How does a small helical protein grip a surface made largely of loops, where carboxylates and exposed backbone lie beside aromatic rings? Covering a ring is usually favorable, but a polar group that loses its water needs a new partner. This is the problem posed by a site on the SUKH-3 immunity protein from Bacillota.

Target sequence: MFDIIYEINMLEEKYGDDFNWGTDFNCDFFQKQLARESDLTPYKKVKALAKCYSNDDVLFLLDNKSYRIYHLTYSSGEPRYIEFQNGKDVIEYIEKQYIDEYM

Starting design, a minibinder of 68 residues: SARRLFREALRIAEANAGNPEVQQVYEAVLAELERIRRIFAGYPEEAERHASKELLRTIRRMERILAQ

In silico complex, binder last:
């Protein structure tokens, strides 16, 4: 069974303490921040799963179905996002991002 | 702690004042730390987590530059 939080934590174990994504963060803060920047009324559940420490990206799960990495703005701009239909694609994206930028 | 990591990044940058790539990486983290302080004002634990990760990554990037 696929567990995206476990998989992100395994990436941190694999690459060490400077891995750019983590799951130990203030979920409520980032969920509220997204709600300030975007209209989330079409969705019943919005949960922050992981935070990128090196930029403003946060991974969210919408309605237990779609994954989005939002680029939070902390301003008046609408945040851009990348959407994934499964967690394995998220893991692949996150790992490739780390390899391309830091290895 | 972010304070200890900052002192280490500063030490590396001062020791390599003549290396423009190291200086660029150091100046970038100073800007990011200031931004972290503003965004996470009132949330010191979150500010600490972000600052620590950013500083550790900066130190490793400086070390990679110096190993070339």
């Amino acid at each position: 069974m696929f567990d995206i939080i476990y998989e992100i934590n395994m990436l941190e174990e694999k690459y060490g303490d400077d891995f750019n994504w983590g799951t130990d963060f203030n979920c409520d803060f980032f969920q509220k921040q997204l709600a300030r920047e975007s209209d989330l009324t079409p969705y019943k559940k919005v949960k922050a799963l992981a935070k990128c420490y090196s930029n403003d990206d946060v991974l969210f799960l919408l309605d237990n179905k779609s994954y989005r990495i939002y680029h939070l703005t902390y301003s008046s701009g609408e945040p851009r996002y990348i959407e994934f239909q499964n967690g394995k694609d998220v893991i692949e994206y996150i790992e490739k991002q780390y390899i391309d930028e830091y290895m | 702690s972010a304070r200890r990591l900052f002192r280490e990044a500063l030490r590396i940058a001062e020791a390599n004042a003549g290396n423009p790539e190291v200086q660029q990486v150091y100046e970038a983290v100073l800007a990011e730390l200031e931004r972290i302080r503003r965004i996470f004002a009132g949330y010191p634990e979150e500010a600490e987590r972000h600052a620590s990760k950013e500083l550790l990554r900066t130190i490793r990037r400086m070390e990679r530059i110096l190993a070339q």

All structures and outcomes here are computed rather than measured, so real binding may differ.

## Step 1: H50->L

The H50->L variant is predicted to associate about as readily as the starting design. On binder helix 3, leucine rests against target Y53 just as histidine does. Nearby contacts shift: binder R49 reaches target F25, while binder K53 loses its hydrogen bond to the backbone of target D17. The starting design stays.

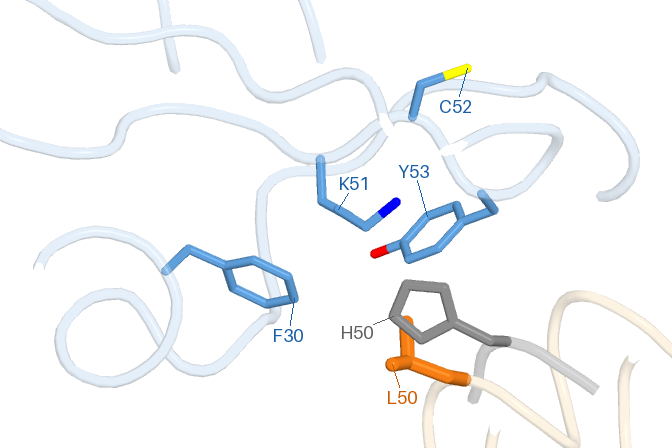
H50->L near target F30, K51 and Y53, with the old side chain gray, the new one orange and target residues blue. In every panel, a dashed line is a polar contact in that particular model; some don't hold up in repeat predictions, and the text doesn't count them.

## Step 2: R3->E/E32->R/F40->L

The R3->E/E32->R/F40->L mutant looks like an improvement in predicted binding. On helix 2, binder E32 has no steady partner, whereas arginine forms a salt bridge with target D56 and lies against target N55, hydrogen bonding to its backbone. Binder L40 keeps target F29 but gives up F30, and position 3 makes no lasting contact. The arginine is a plausible cause, though this step does not isolate it. All three substitutions carry forward.

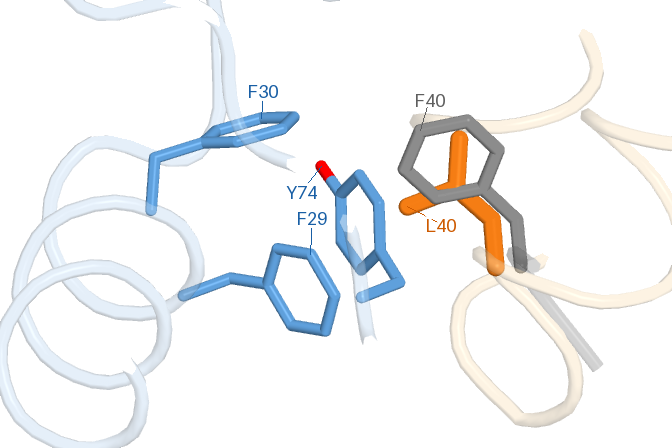
F40->L beside target F29, F30 and Y74.

## Step 3: R57->P

With R57->P, modelled binding worsens. Binder R57 reaches from helix 3 across target D18, N20, S54 and Y102, bonding to the D18 backbone and pairing with target E101. Proline retains only packing against D18 and may also strain the helix. Arginine stays.

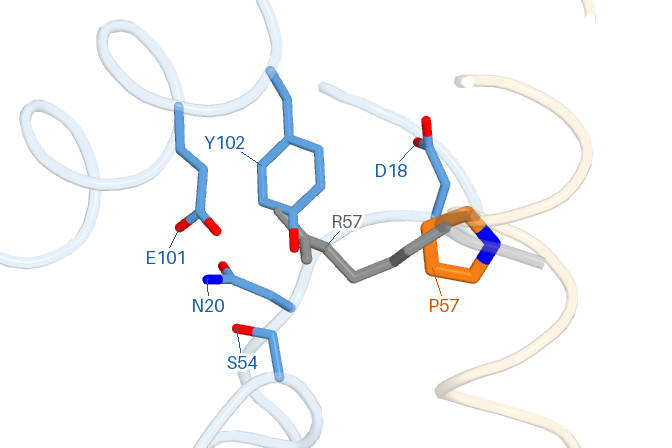
R57->P among target D18, N20, S54, E101 and Y102.

## Step 4: K53->I/R60->Y

The K53->I/R60->Y variant is expected to associate far less readily than the best design so far. Binder K53 pairs with target E12, bonds to the target D17 backbone and lies against target Y53, while binder R60 pairs with target D17 and D18. The variant cannot be placed reliably on the target. Removing positive charge from helix 3 is a likely reason, and both substitutions are dropped.

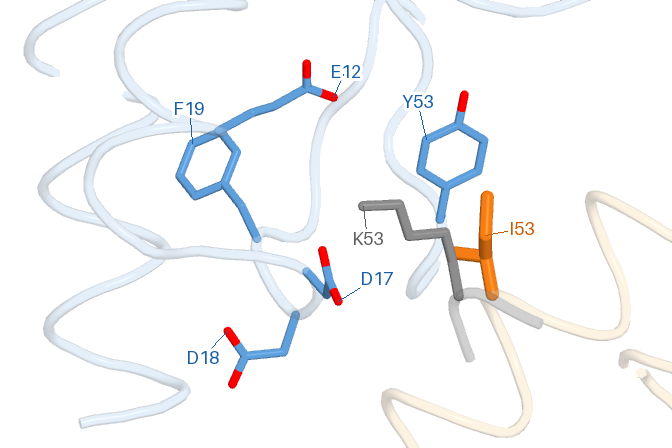
K53->I near target E12, D17, D18 and Y53.

## Step 5: R32->E

Honestly, the R32->E mutant looks like a step backward in predicted binding. The arginine's contacts with target N55 and D56 disappear, and glutamate only grazes target Y53. This reversal isolates one substitution from step 2 and suggests that a cation suits the neighborhood of D56 better than another carboxylate. Binder R32 remains.

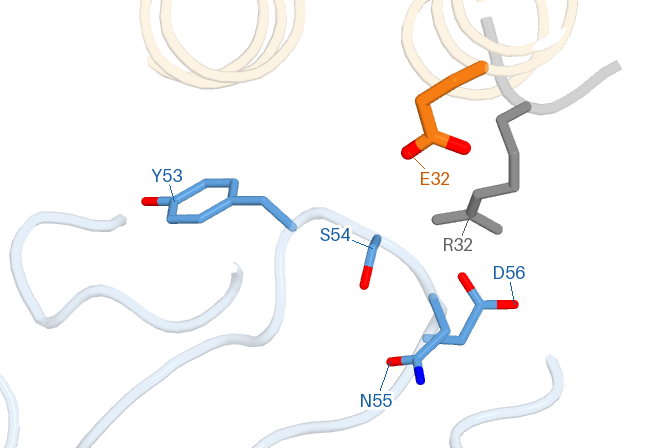
R32->E beside target Y53, S54, N55 and D56.

## Step 6: E46->D/K53->Y/T58->S

For E46->D/K53->Y/T58->S, all on helix 3, computed binding worsens sharply. Binder E46 normally lies along target F25, N26 and F30 and bonds to the N26 backbone, while binder T58 has no steady partner. No dependable bound arrangement emerges for the variant. Aspartate may be too short, or the loss of the lysine's salt bridge to target E12 may dominate. None is kept.

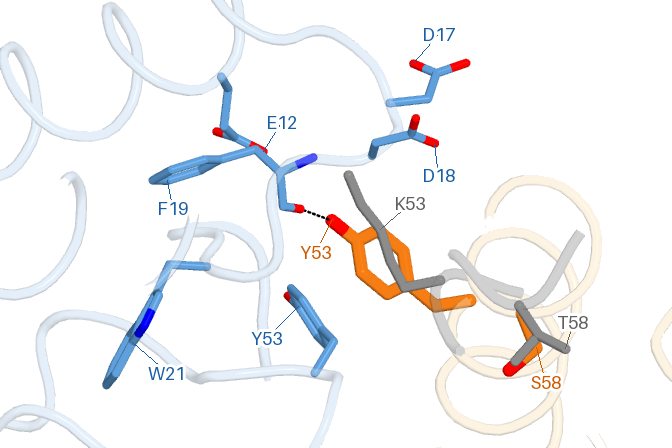
K53->Y/T58->S with target E12, D17, W21 and Y53.

## Step 7: F6->Y

The F6->Y variant is predicted to bind about as well as the best design so far. Neither ring makes steady target contact from this position on helix 1, so the added hydroxyl presumably has little to offer the interface. Phenylalanine stays.

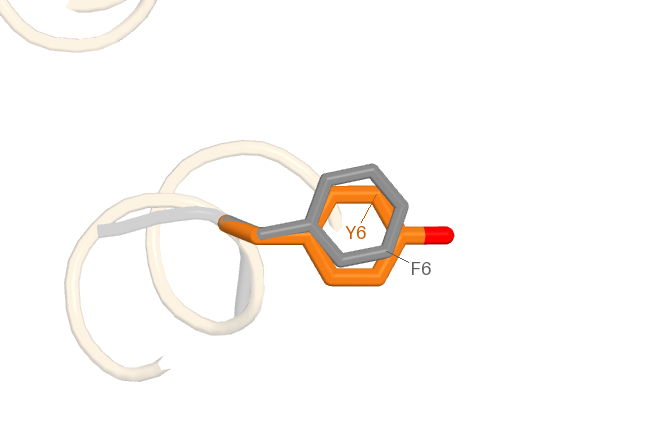
F6->Y, with no target residue close enough to draw.

## Step 8: H50->L

Tried on the current design, H50->L looks like a large improvement in predicted binding. Here binder H50 hydrogen bonds to target K51 and the target Y53 backbone, whereas leucine simply packs against both residues. Binder R32 now bonds to that Y53 backbone and touches target S54, despite approaching the like charge of target K51.

Leucine may supply a better nonpolar fit while freeing the backbone for arginine. That would explain the neutral result in step 1, where binder position 32 is glutamate: a substitution's value can depend on its neighbors. L50 carries forward.

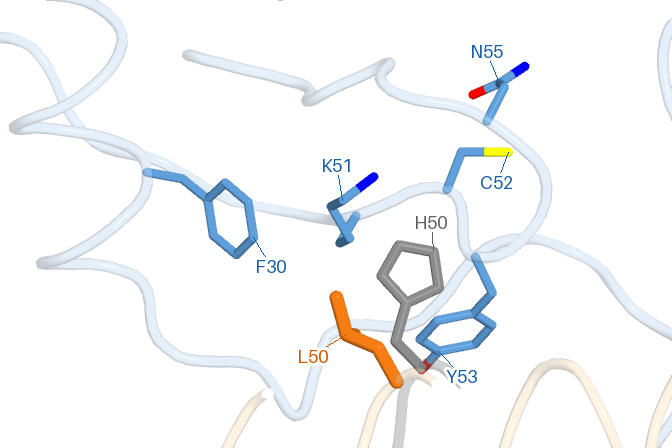
H50->L with target F30, K51, Y53 and N55.

## Step 9: R35->V/L40->T

The consequence of R35->V/L40->T is weaker modelled binding. On helix 2, binder R35 pairs with target D56 and bonds to the target T73 backbone, and binder L40 covers target F29. Valine and threonine scarcely reach D56 and F29, respectively. Either loss could explain the result, and neither substitution is kept.

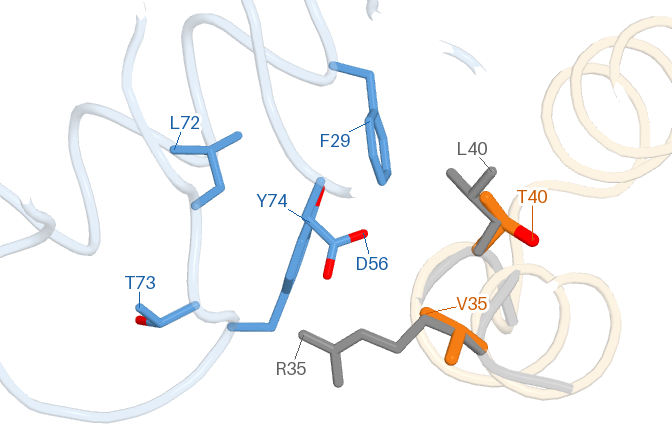
R35->V/L40->T near target F29, D56, T73 and Y74.

## Step 10: R32->E/L40->F

The R32->E/L40->F variant is expected to associate far less readily than the best design so far. Both positions return to their starting residues. Phenylalanine regains target F30, but glutamate loses the arginine's whole network along target Y53 to D56. Together with step 5, this points to the charge reversal as the likelier cause. Both are discarded.

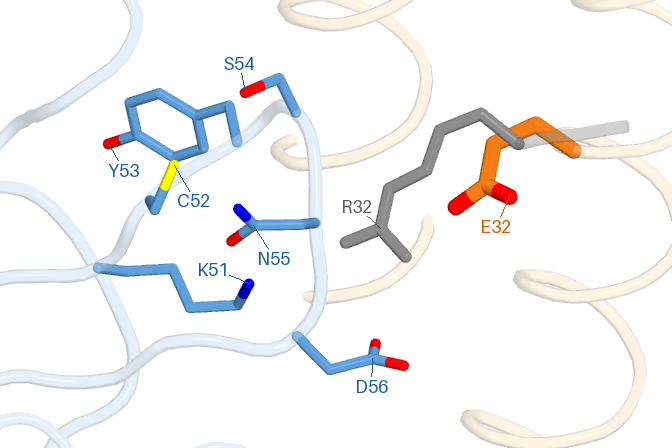
R32->E beside the target stretch from K51 to D56.

## Step 11: R32->Y/I39->L/K53->F

The R32->Y/I39->L/K53->F mutant looks like a long step backward in the prediction. It replaces the arginine paired with target D56, the helix 2 isoleucine against target F29 and Y74, and the lysine against target Y53. With no trustworthy placement of the variant, contacts cannot apportion the blame. None carries forward.

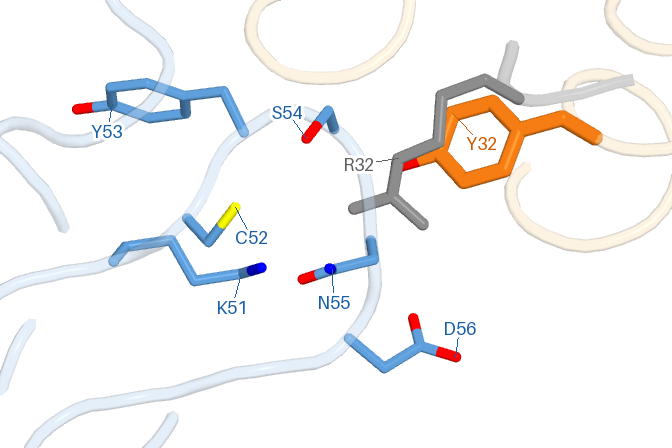
R32->Y near target K51, Y53, N55 and D56.

## Step 12: R64->P

With R64->P, predicted binding worsens. Near the end of helix 3, binder R64 forms a salt bridge with target D18. Proline makes no steady contact, and binder R57 also slips away from target F19 and Y102, perhaps because the helix is disturbed. Arginine stays.

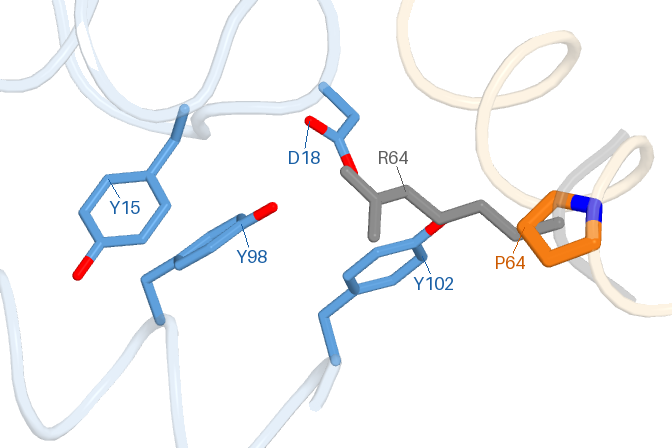
R64->P with target Y15, D18, Y98 and Y102.

## Step 13: I39->T/Y43->D

The I39->T/Y43->D variant is computed to associate about as readily as the best design so far. Threonine keeps target Y74 but loses target F29. In the binder loop after helix 2, aspartate touches F29 as tyrosine does and adds a hydrogen bond to target N26. Gains and losses may cancel, and the pair is not adopted.

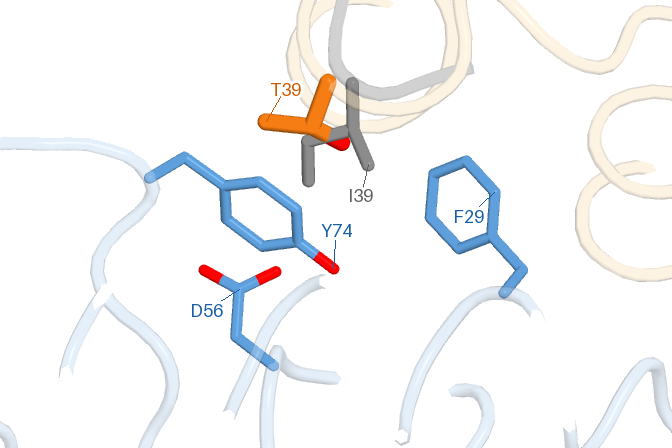
I39->T near target F29, D56 and Y74.

## Step 14: K53->W

Honestly, the K53->W mutant looks like a major setback for predicted binding. At this stage binder K53 merely packs against target Y53, yet replacing it alone leaves no credible bound arrangement. That contact hardly explains so large an effect. Tryptophan may be too bulky, or the acidic surroundings may favor a positive charge even without a steady salt bridge. Lysine stays.

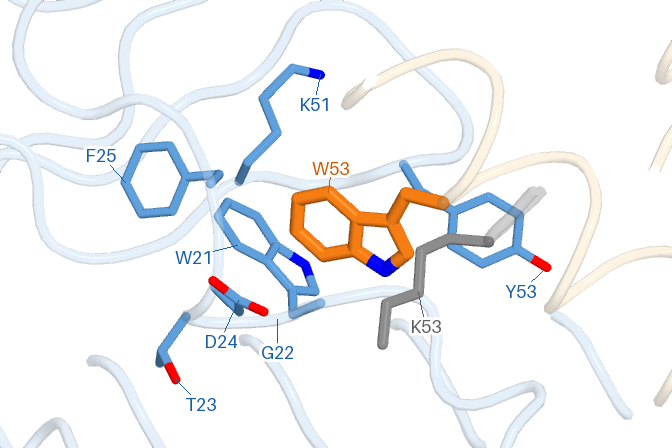
K53->W among target W21, D24, F25, K51 and Y53.

## Step 15: R57->Y/R61->Y

For R57->Y/R61->Y, modelled binding falls steeply. At binder position 57, tyrosine touches target N20, S54 and Y102 but lacks the arginine's hydrogen bonds to Y102 and the target D18 backbone. One helical turn along, binder R61 rests on Y102, which its replacement only brushes. Rigid, neutral rings seem poor substitutes for flexible cations here, and both arginines remain.

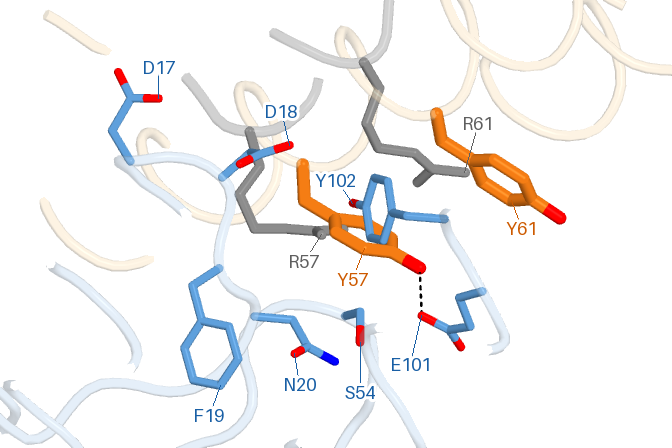
R57->Y/R61->Y near target D18, N20, S54 and Y102.

## Step 16: I39->V/Y43->N

The I39->V/Y43->N variant is predicted to associate more readily than the best design so far. Valine keeps target Y74 while releasing target F29, and asparagine maintains the binder loop's contact with F29. Elsewhere, binder K53 gains a salt bridge with target D24, and binder R61 reaches target D18.

Smaller side chains may let the binder settle differently, but size alone is insufficient, since step 13 also shrinks both. Keeping position 39 nonpolar or position 43 uncharged may make the difference. The substitutions carry forward together.

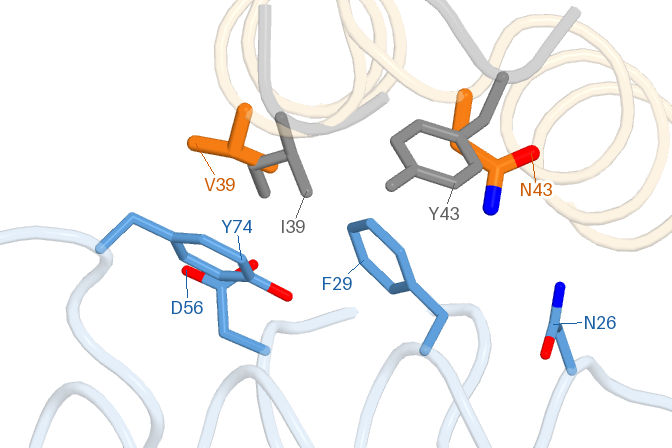
I39->V/Y43->N beside target N26, F29, D56 and Y74.

## Step 17: K53->M/R64->H

The K53->M/R64->H mutant looks far worse in predicted binding. It removes the helix 3 cations paired with target D24 and D18, and its position on the target becomes uncertain. Methionine roughly preserves lysine's shape, which hints that charge matters, although the histidine could share the blame. Neither is kept.

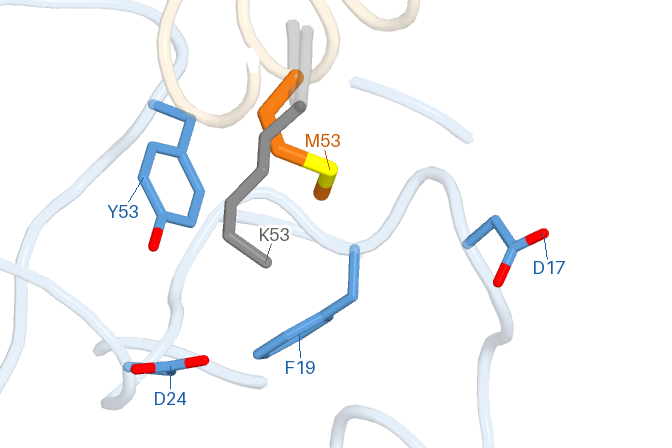
K53->M with target D17, F19, D24 and Y53.

## Step 18: R32->Y

With R32->Y alone, computed binding worsens greatly. Tyrosine still bonds to the target Y53 backbone and lies along target S54 and N55, but loses the salt bridge to target D56 and the hydrogen bond to the N55 backbone. Filling the space apparently cannot replace arginine's charge and hydrogen bond donors. Binder R32 stays.

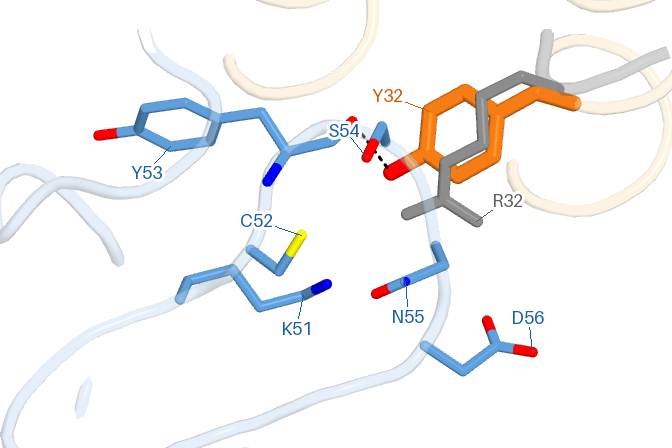
R32->Y beside target Y53, S54, N55 and D56.

## What the target asks of a binder

The best design overall comes from step 16. It carries R3->E/E32->R/I39->V/F40->L/Y43->N/H50->L and is predicted to bind far better than the start, with a confidently modelled interface.

Final sequence: SAERLFREALRIAEANAGNPEVQQVYEAVLARLERIRRVLAGNPEEAERLASKELLRTIRRMERILAQ

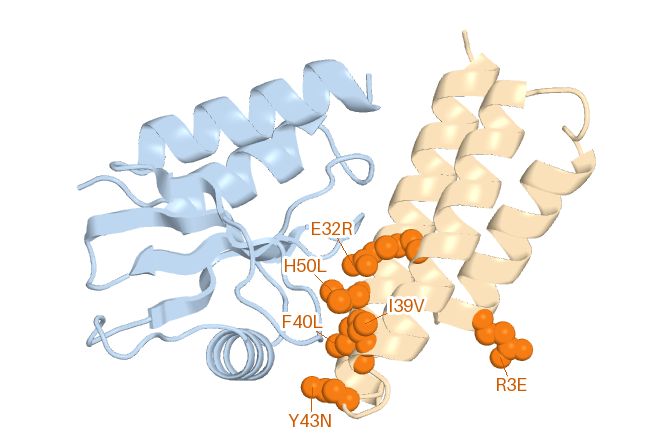
The whole final complex, with the target pale blue, the binder pale orange and side chains that differ from the start as orange spheres.

The predictions favor long, positive side chains facing the target's acidic loops. On binder helix 2, R32 and R35 pair with target D56 and hydrogen bond to exposed backbone. On helix 3, binder K53 lies against target Y53 and pairs with target D24, while binder R57, R60, R61 and R64 cover the region of target D17, D18 and Y102.

Against the target's other rings, the predictions favor modest side chains: binder L50 on target Y53, with binder R32 alongside, binder V39 on target Y74, and binder L40 and N43 on target F29. Binder E46 lies along target F25 and F30. Support for positions 35, 39, 40, 43, 46, 60 and 61 is less direct, because they change only in combination.

The changes to avoid, by these predictions, are an acid or a ring at binder position 32, proline in helix 3, and trading interface arginines for short or aromatic residues. Above all, they favor keeping binder K53, since every variant tried without it loses a reliable fit to the target.